Substitutions in an antibody Fv modelled against a Paenibacillus protein

The target was a KTSC domain-containing protein from Paenibacillus.

Target sequence: MLVPVESKQIAFCSYNEGESSLYLYYHTGDVAIFSSIGKTDYQSIIDSPNRYDTLMMIMKKSHTCAEIDPNFPELRMD

Starting Fv, with VH and VL each numbered sequentially: VH: EVQLVESGGGLVKPGGSLKLSCAASGFTFSDYGMSWVRQTPEKRLEWVAMINSSGSSIYYPDSVKGRFTISRDNAKNTLYLQMSSLRSEDTAMYYCARNLVILLFQYWGQGTLVTVSA VL: DIQMTQSPASQSASLGESVTITCLASQTTNGLIAWYQQKPGKSPQLLIYAVDNLEDGVPSRFSGSGSGTKFSFKISSLQAEDFVSYYCQQGDLDSATFGGGTKLEIK

Predicted structure:
Amino acid sequence: MLVPVESKQIAFCSYNEGESSLYLYYHTGDVAIFSSIGKTDYQSIIDSPNRYDTLMMIMKKSHTCAEIDPNFPELRMD
Amino acid sequence: EVQLVESGGGLVKPGGSLKLSCAASGFTFSDYGMSWVRQTPEKRLEWVAMINSSGSSIYYPDSVKGRFTISRDNAKNTLYLQMSSLRSEDTAMYYCARNLVILLFQYWGQGTLVTVSA
Amino acid sequence: DIQMTQSPASQSASLGESVTITCLASQTTNGLIAWYQQKPGKSPQLLIYAVDNLEDGVPSRFSGSGSGTKFSFKISSLQAEDFVSYYCQQGDLDSATFGGGTKLEIK
Repeated sequence: MLVPVESKQIAFCSYNEGESSLYLYYHTGDVAIFSSIGKTDYQSIIDSPNRYDTLMMIMKKSHTCAEIDPNFPELRMD
Repeated sequence: EVQLVESGGGLVKPGGSLKLSCAASGFTFSDYGMSWVRQTPEKRLEWVAMINSSGSSIYYPDSVKGRFTISRDNAKNTLYLQMSSLRSEDTAMYYCARNLVILLFQYWGQGTLVTVSA
Repeated sequence: DIQMTQSPASQSASLGESVTITCLASQTTNGLIAWYQQKPGKSPQLLIYAVDNLEDGVPSRFSGSGSGTKFSFKISSLQAEDFVSYYCQQGDLDSATFGGGTKLEIK
């Protein structure tokens, strides 16, 4: 099931329980797939009033925010 | 405000070639995936090509793979479709579309007609 | 590729009635399901995306539902401008297919 994220770059997310994978669908036409995402973390994203911010905070724990949104300033290595 | 204007359609013989253009305005063209979708005389809709915002990822259905080439020029806000080895079943109205996401078509142009006939 | 079987091909109805159009996918989809309206002589217009999300500016009398292989599109309280054609569409990560369309005609 696709859930709106409603951000400038990321339109939707979905979760595959069997793979434990999070799918991100971009307006650019790209799809990003992240493995080893727990169902509890996914549930907190879809339940959030600001899904983009919650997504970035969950991915920040694993230092993957730059891969999700390269313009996210808190994870730029430069 | 989003505008997509197709051009380059016309009458062509089987085996011929044609290049379509789509001029985009009213949005930041380089931020969006783009597609070509066609509608046959029988009113059937068929997706024919998709290109991501950078041009690094490109997709075709088997029916046109190897015959059609999608490209974009982000400096000119223009999408292209180079068609070759055209067949009668390629006769259709060709629409330029801005993707919502991969293979969902949010905004459509008015179309340009391609007729492939002996 | 996933085939989309849309039914009915045509439907007659009166103003103020409700209609339901269905699409059956040949195999389970990922939920990239859209519904388009096409007025005569015009290009298609997106109404519903990701099964049940209304595009901005689309009246609330339009709705979508479904999961797996069966998807439905409903118009409540038909207006005169609604008597046009409708298409379902599924997207996979590497392909997109459309239903055959439904022409809605005023009775």

All structures and binding effects reported here were predicted by computation, not measured.

Step 1. VH Leu100 to Tyr altered a CDR-H3 residue that lay against target Phe12 and hydrogen-bonded through its backbone to target His27. The predicted affinity conferred by the substitution roughly equalled that of the incumbent, the starting Fv, which was retained. Tyr100 preserved these interactions and extended its packing to target Ala11 and His27, without evident benefit.

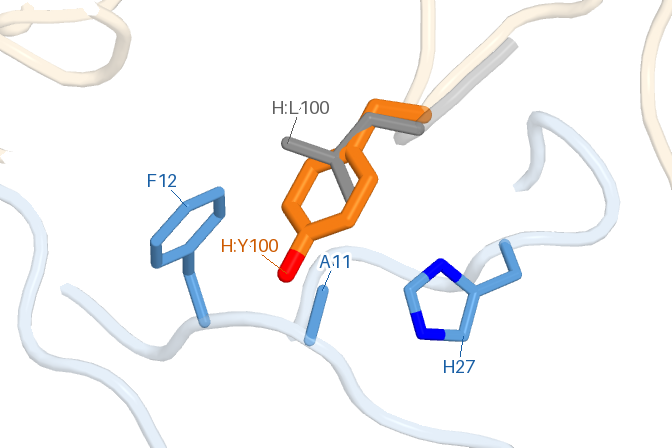
VH Leu100 to Tyr beside target Ala11, Phe12 and His27, with the old side chain gray, the new one orange and target residues blue. Only one of the repeated predictions is pictured each time, with dashes for its possible hydrogen bonds; a bond that most other predictions lack is treated as absent in the text.

Step 2. VH Tyr32 to Asn was paired with VH Ser53 to Ala. Tyr32, in CDR-H1, rested on target His27; Ser53, in CDR-H2, lay against target Thr28 and shared a backbone hydrogen bond with it. For this variant, predicted affinity stayed about level, and the incumbent stood. Asn32 only grazed the target, while Ala53 kept the serine's interactions, suggesting that neither the ring nor the serine hydroxyl was essential.

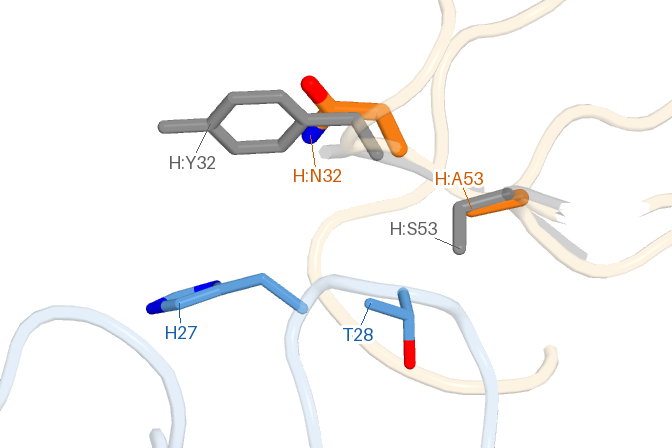
VH Tyr32 to Asn and Ser53 to Ala, with target His27 and Thr28.

Step 3. VH Tyr32 to Phe and VH Val101 to Leu changed residues touching, respectively, target His27 and the target aromatics Phe12 and Tyr25. After these substitutions, predicted affinity was far lower than the incumbent's. The complex could not be modelled reliably. Since position 32 had tolerated a more drastic change, crowding by the longer Leu101 was the likelier cause.

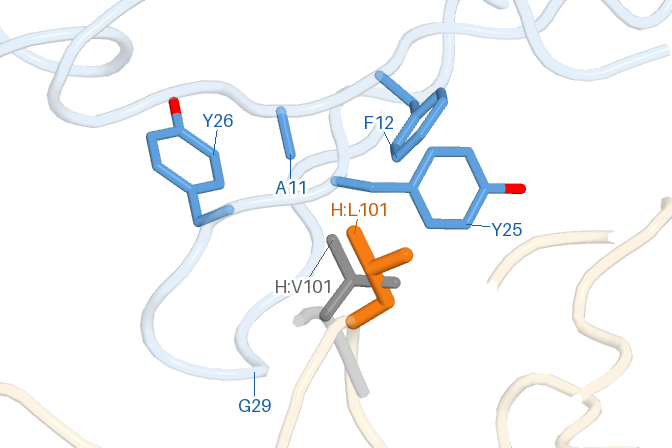
VH Val101 to Leu, with target Phe12, Tyr25 and neighbouring residues.

Step 4. VH Ser53 to Val added branching beside target Thr28, and VH Leu100 to Trp enlarged the residue contacting target Phe12 and His27. The binder was then predicted to hold the target far more loosely than the incumbent did. No dependable binding arrangement emerged. Either larger side chain might have disturbed the nearby backbone hydrogen bonds.

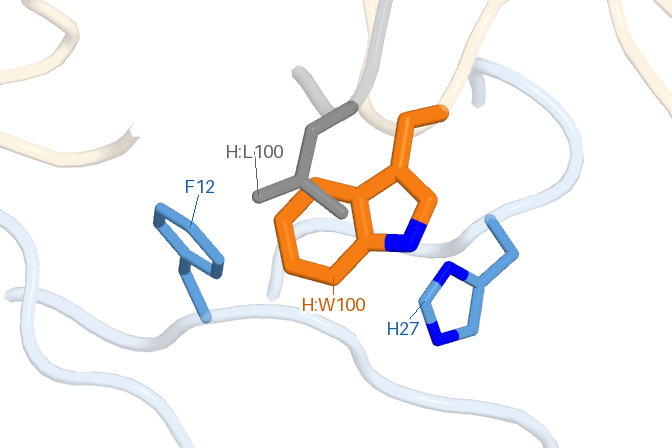
VH Leu100 to Trp, with target Phe12 and His27.

Step 5. VH Asp31 to Ile replaced a CDR-H1 residue that skimmed target His27 and Thr28, while VH Leu100 to Pro replaced one touching target Phe12 and hydrogen-bonded to His27. With this pair, computed binding came out much weaker than for the incumbent. The Fv's placement was uncertain. Proline restricts the backbone and lacks an amide hydrogen, so it may have distorted CDR-H3, although Ile31 could not be excluded.

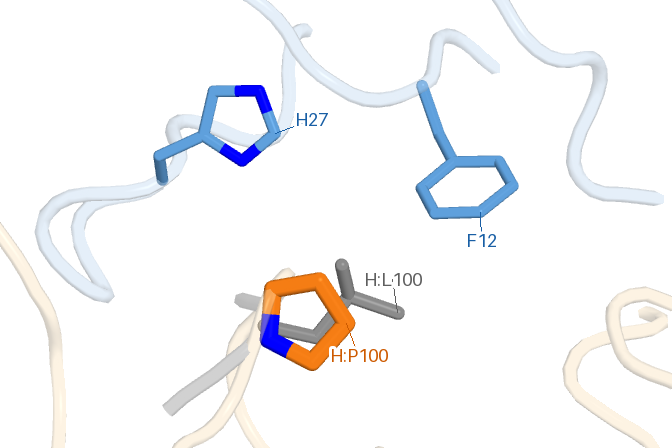
VH Leu100 to Pro, with target Phe12 and His27.

Step 6. VL Tyr49 to Val shortened a framework residue lying against target Phe12. When the variant was compared with the incumbent, its predicted binding was judged about equivalent, and it was not adopted. Val49 still reached Phe12, and VL Asn53 gained contact with target Pro4. An aromatic ring was apparently dispensable at position 49.

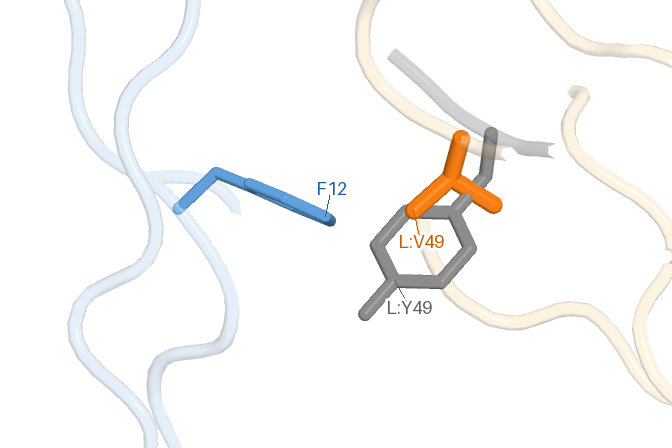
VL Tyr49 to Val, with target Phe12.

Step 7. VH Tyr32 to Asn removed the ring resting on target His27, and VH Val101 to Ser changed the residue touching target Phe12 and Tyr25. The predicted affinity conferred by the pair exceeded that of the incumbent, which this variant replaced. Asn32 made only slight contact, whereas Ser101 stayed against Phe12 and hydrogen-bonded to the backbone of target Tyr26. VH Ile102 shifted from target Val31 to Tyr25, VH Leu104 reached Phe12, and VH Asn52 met target Gly29. The small, polar serine may have let CDR-H3 settle more closely, though it was not tested alone.

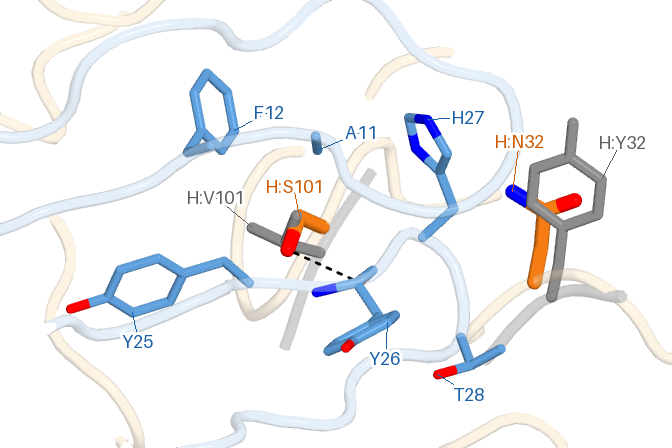
VH Val101 to Ser and Tyr32 to Asn, with target Phe12, Tyr25, Tyr26, His27 and Thr28.

Step 8. VH Gly33 to Ala was combined with VH Ser53 to Lys. Gly33 paired its backbone with those of target His27 and Thr28, and Ser53 both touched and hydrogen-bonded to Thr28. For this variant, predicted affinity fell relative to the incumbent. Lys53 kept the serine's interactions, but Ala33 lost the bond to Thr28. Even a methyl group may have hindered close backbone pairing, although the lysine could also have contributed.

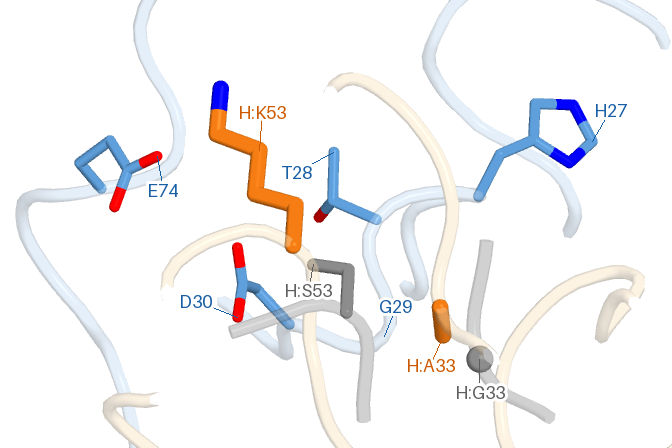
VH Gly33 to Ala and Ser53 to Lys, with target His27 to Asp30 and Glu74.

Step 9. VH Asn52 to Leu replaced a CDR-H2 residue that touched target Gly29 and hydrogen-bonded to target Asp30; VH Leu100 to Phe replaced one lying against target Phe12 and His27. After these substitutions, predicted affinity was far below the incumbent's. No trustworthy complex was obtained. As the similar tyrosine had been tolerated at position 100, suspicion fell on Leu52, whose side chain cannot hydrogen-bond to a carboxylate.

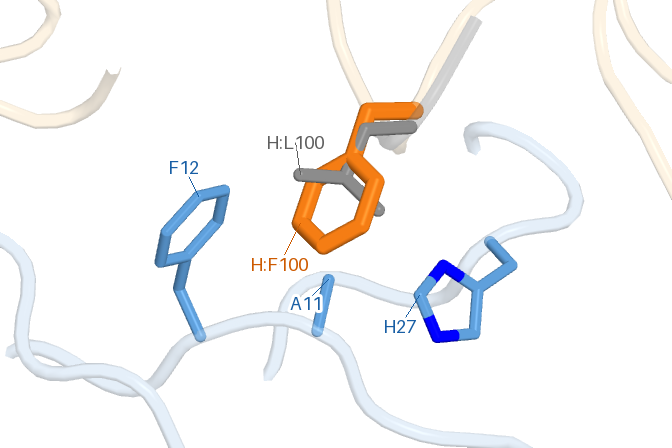
VH Leu100 to Phe, with target Ala11, Phe12 and His27.

Step 10. VH Asn52 to His changed, on its own, the residue engaging target Gly29 and Asp30. The binder was predicted to grip the target more loosely than the incumbent did. His52 kept those interactions and added a hydrogen bond to the Gly29 backbone, but VH Gly33 lost its bond to target Thr28, and VH Met50 left Gly29. The bulkier ring probably displaced its neighbours, outweighing the new bond.

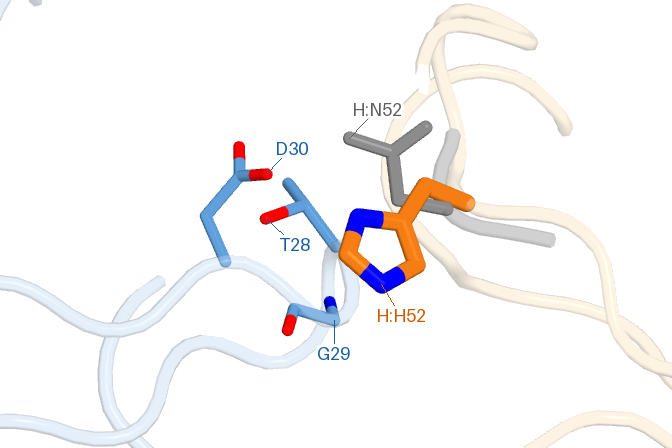
VH Asn52 to His, with target Thr28, Gly29 and Asp30.

Step 11. VH Ser101 to Val and VH Ile102 to Pro altered adjacent CDR-H3 residues, the first engaging target Phe12 and the Tyr26 backbone, the second touching target Tyr25. With both, predicted binding came out far weaker than for the incumbent. The bound structure was not reliably defined. Valine had been accommodated in the starting Fv, so backbone restriction by proline seemed the larger problem, perhaps compounded by losing the serine hydroxyl.

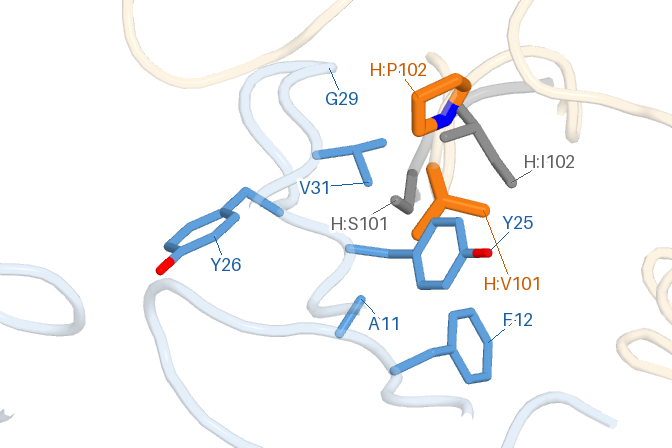
VH Ser101 to Val and Ile102 to Pro, with target Phe12, Tyr25, Tyr26 and Val31.

Step 12. VH Ser53 to Ala, beside target Thr28, was joined with VH Leu100 to Tyr, beside target Phe12 and His27. Compared with the incumbent, the variant's predicted binding was judged better, and both substitutions were carried forward. Ala53 preserved the serine's interactions, and Tyr100 additionally reached target Ala11. VL Leu32 met Phe12 and VL Tyr49 hydrogen-bonded to target Glu6, while VH Met50 loosened from target Gly29 and VL Asn53 left target Pro4. Neither substitution had brought a gain earlier, so the benefit may have depended on their combination or on the Asn32/Ser101 background.

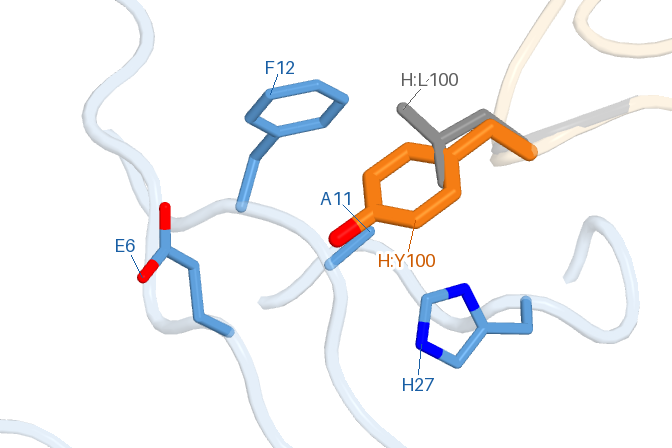
VH Leu100 to Tyr, with target Glu6, Ala11, Phe12 and His27.

Step 13. VH Ser101 to Glu and VH Leu104 to Ser changed CDR-H3 residues that both touched target Phe12, with Ser101 also bonded to the target Tyr26 backbone. The predicted affinity conferred by the pair trailed that of the incumbent by a wide margin. The variant could not be placed with confidence. Introducing a charge beside an aromatic surface and removing hydrophobic cover were both plausible causes.

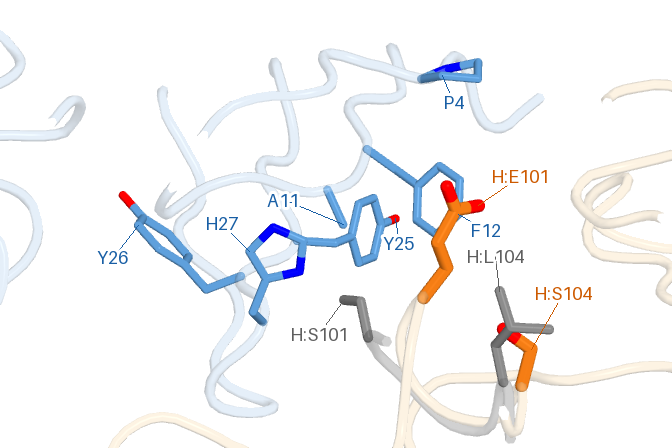
VH Ser101 to Glu and Leu104 to Ser, superimposed on the incumbent's pose, with target Phe12, Tyr25, Tyr26 and nearby residues.

Step 14. VH Met50 to Arg replaced a CDR-H2 residue brushing target Gly29, and VL Tyr49 to Phe removed the hydroxyl from a residue touching target Phe12 and hydrogen-bonded to target Glu6. For this variant, predicted affinity stayed roughly level, leaving the incumbent in place. Arg50 bonded to the Gly29 backbone, while Phe49 kept only the Phe12 contact. The gained and lost bonds may have cancelled, or both may have mattered little.

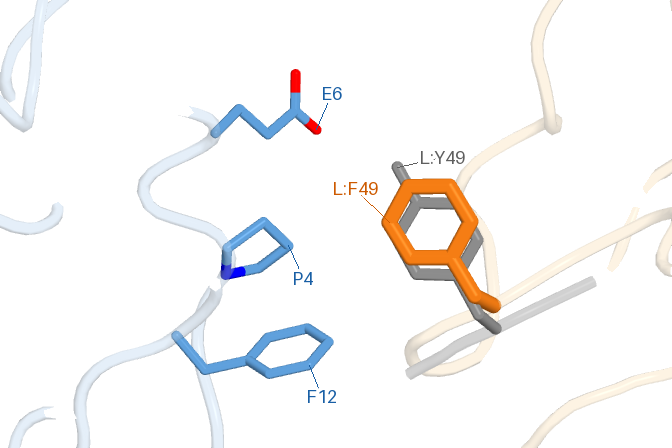
VL Tyr49 to Phe, with target Pro4, Glu6 and Phe12.

Step 15. VH Asn52 to Ala truncated the partner of target Gly29 and Asp30, while VL Tyr49 to Arg replaced the partner of target Glu6 and Phe12. After these substitutions, predicted affinity was much lower than the incumbent's. Ala52 scarcely reached target Thr28 and Asp30, and Arg49 only skimmed Glu6 despite their opposite charges. Losing the Asp30 bond, the Phe12 packing, or both probably accounted for the decline.

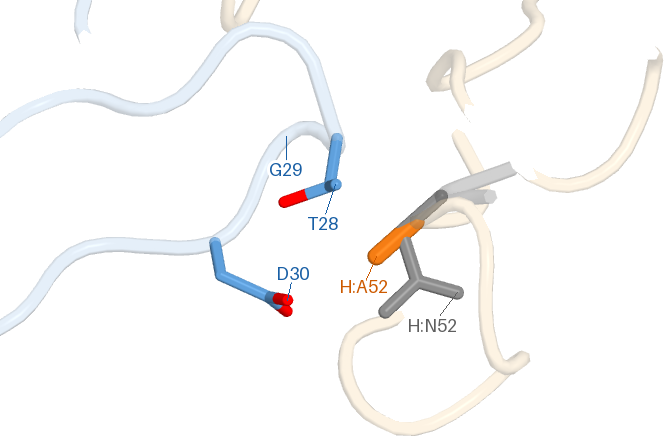
VH Asn52 to Ala, with target Thr28, Gly29 and Asp30.

Step 16. VH Asp31 to Ala changed a residue in marginal contact with target His27 and Thr28, and VH Tyr100 to Trp enlarged the ring against target Ala11, Phe12 and His27. The binder was predicted to hold on far more loosely than the incumbent did. Both new residues kept their predecessors' contacts, but VH Gly33 lost its bond to Thr28. The larger indole may have shifted the Fv, consistent with step 4, although tryptophan was never tested alone.

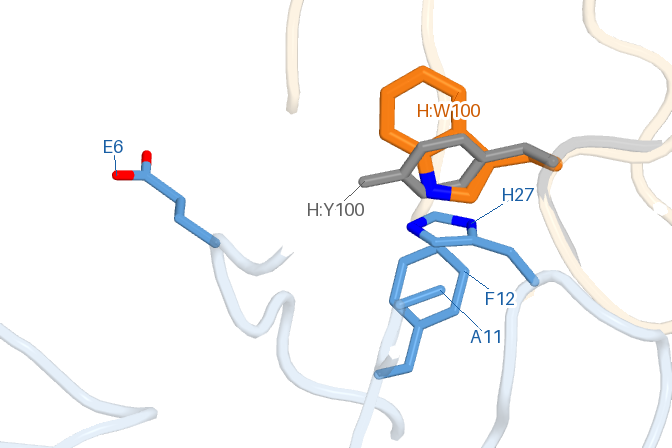
VH Tyr100 to Trp, with target Glu6, Ala11, Phe12 and His27.

Step 17. VH Leu103 to His altered a CDR-H3 residue with no persistent target contact. With this substitution, predicted binding came out stronger than for the incumbent, and it was adopted. His103 likewise stayed clear of the target. VH Met50 regained target Gly29, VH Ile102 regained target Val31, and VL Ala50 met target Phe12. Meanwhile, VH Asn52 left Gly29, and hydrogen bonds were lost from VH Ser101 to target Tyr26 and from VL Asn30 to target Leu2. These mixed changes did not explain the gain, which may have arisen indirectly through loop conformation.

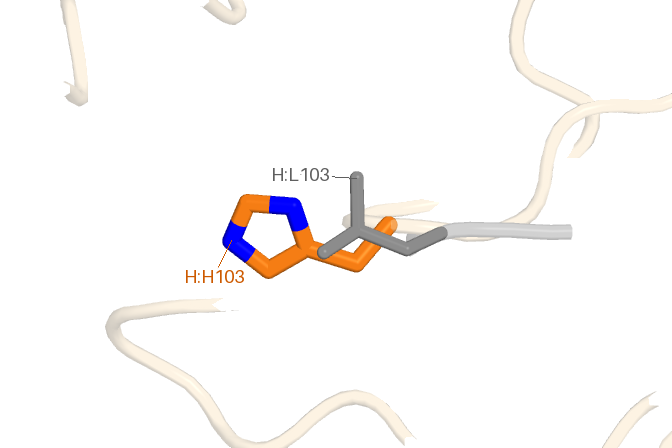
VH Leu103 to His, with no target residue close enough to be drawn.

The step 17 variant was the best design overall, with a confidently modelled interface and far stronger predicted binding than the starting Fv. It carried VH Tyr32 to Asn, Ser53 to Ala, Leu100 to Tyr, Val101 to Ser and Leu103 to His; VL was unchanged.

Final Fv: VH: EVQLVESGGGLVKPGGSLKLSCAASGFTFSDNGMSWVRQTPEKRLEWVAMINASGSSIYYPDSVKGRFTISRDNAKNTLYLQMSSLRSEDTAMYYCARNYSIHLFQYWGQGTLVTVSA VL: DIQMTQSPASQSASLGESVTITCLASQTTNGLIAWYQQKPGKSPQLLIYAVDNLEDGVPSRFSGSGSGTKFSFKISSLQAEDFVSYYCQQGDLDSATFGGGTKLEIK

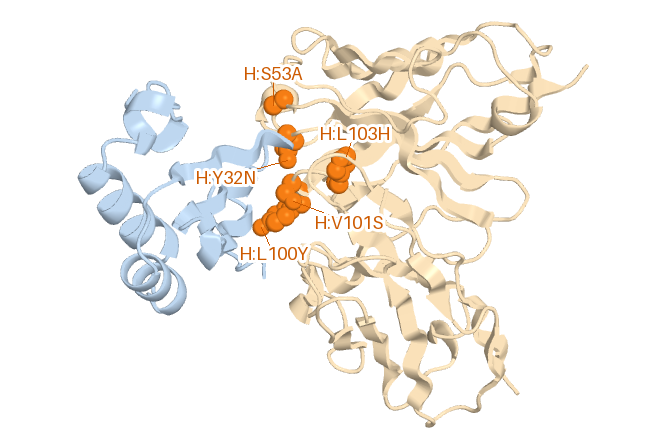
The whole final complex, with the target pale blue, the Fv pale orange and side chains that differ from the start as orange spheres.

The predictions favored close backbone pairing with the target's His27–Thr28 loop, supplied by VH residues 33, 53 and 100. Glycine suited position 33, a small residue position 53, and asparagine position 52, where it hydrogen-bonded to target Asp30. Loss of the bond between VH residue 33 and target Thr28 repeatedly accompanied weaker predicted binding.

They also favored uncharged, largely hydrophobic cover for the target's strand residues. Phe12 was surrounded by VH Tyr100, Ser101 and Leu104 and by VL Tyr49 and Ala50, while VH Ile102 covered Tyr25 and shared Val31 with VL Leu93. Small size may have mattered more than hydrogen bonding at VH 101, since its bond to target Tyr26 was absent from the best design. VL 49 tolerated other hydrophobic residues, and histidine was preferred to leucine at VH 103, away from the target.

The predictions disfavored replacing VH Asn52 and, on the evidence of paired substitutions only, adding a side chain at VH 33, proline in CDR-H3, tryptophan at VH 100, longer residues at VH 101, or charge beside target Phe12.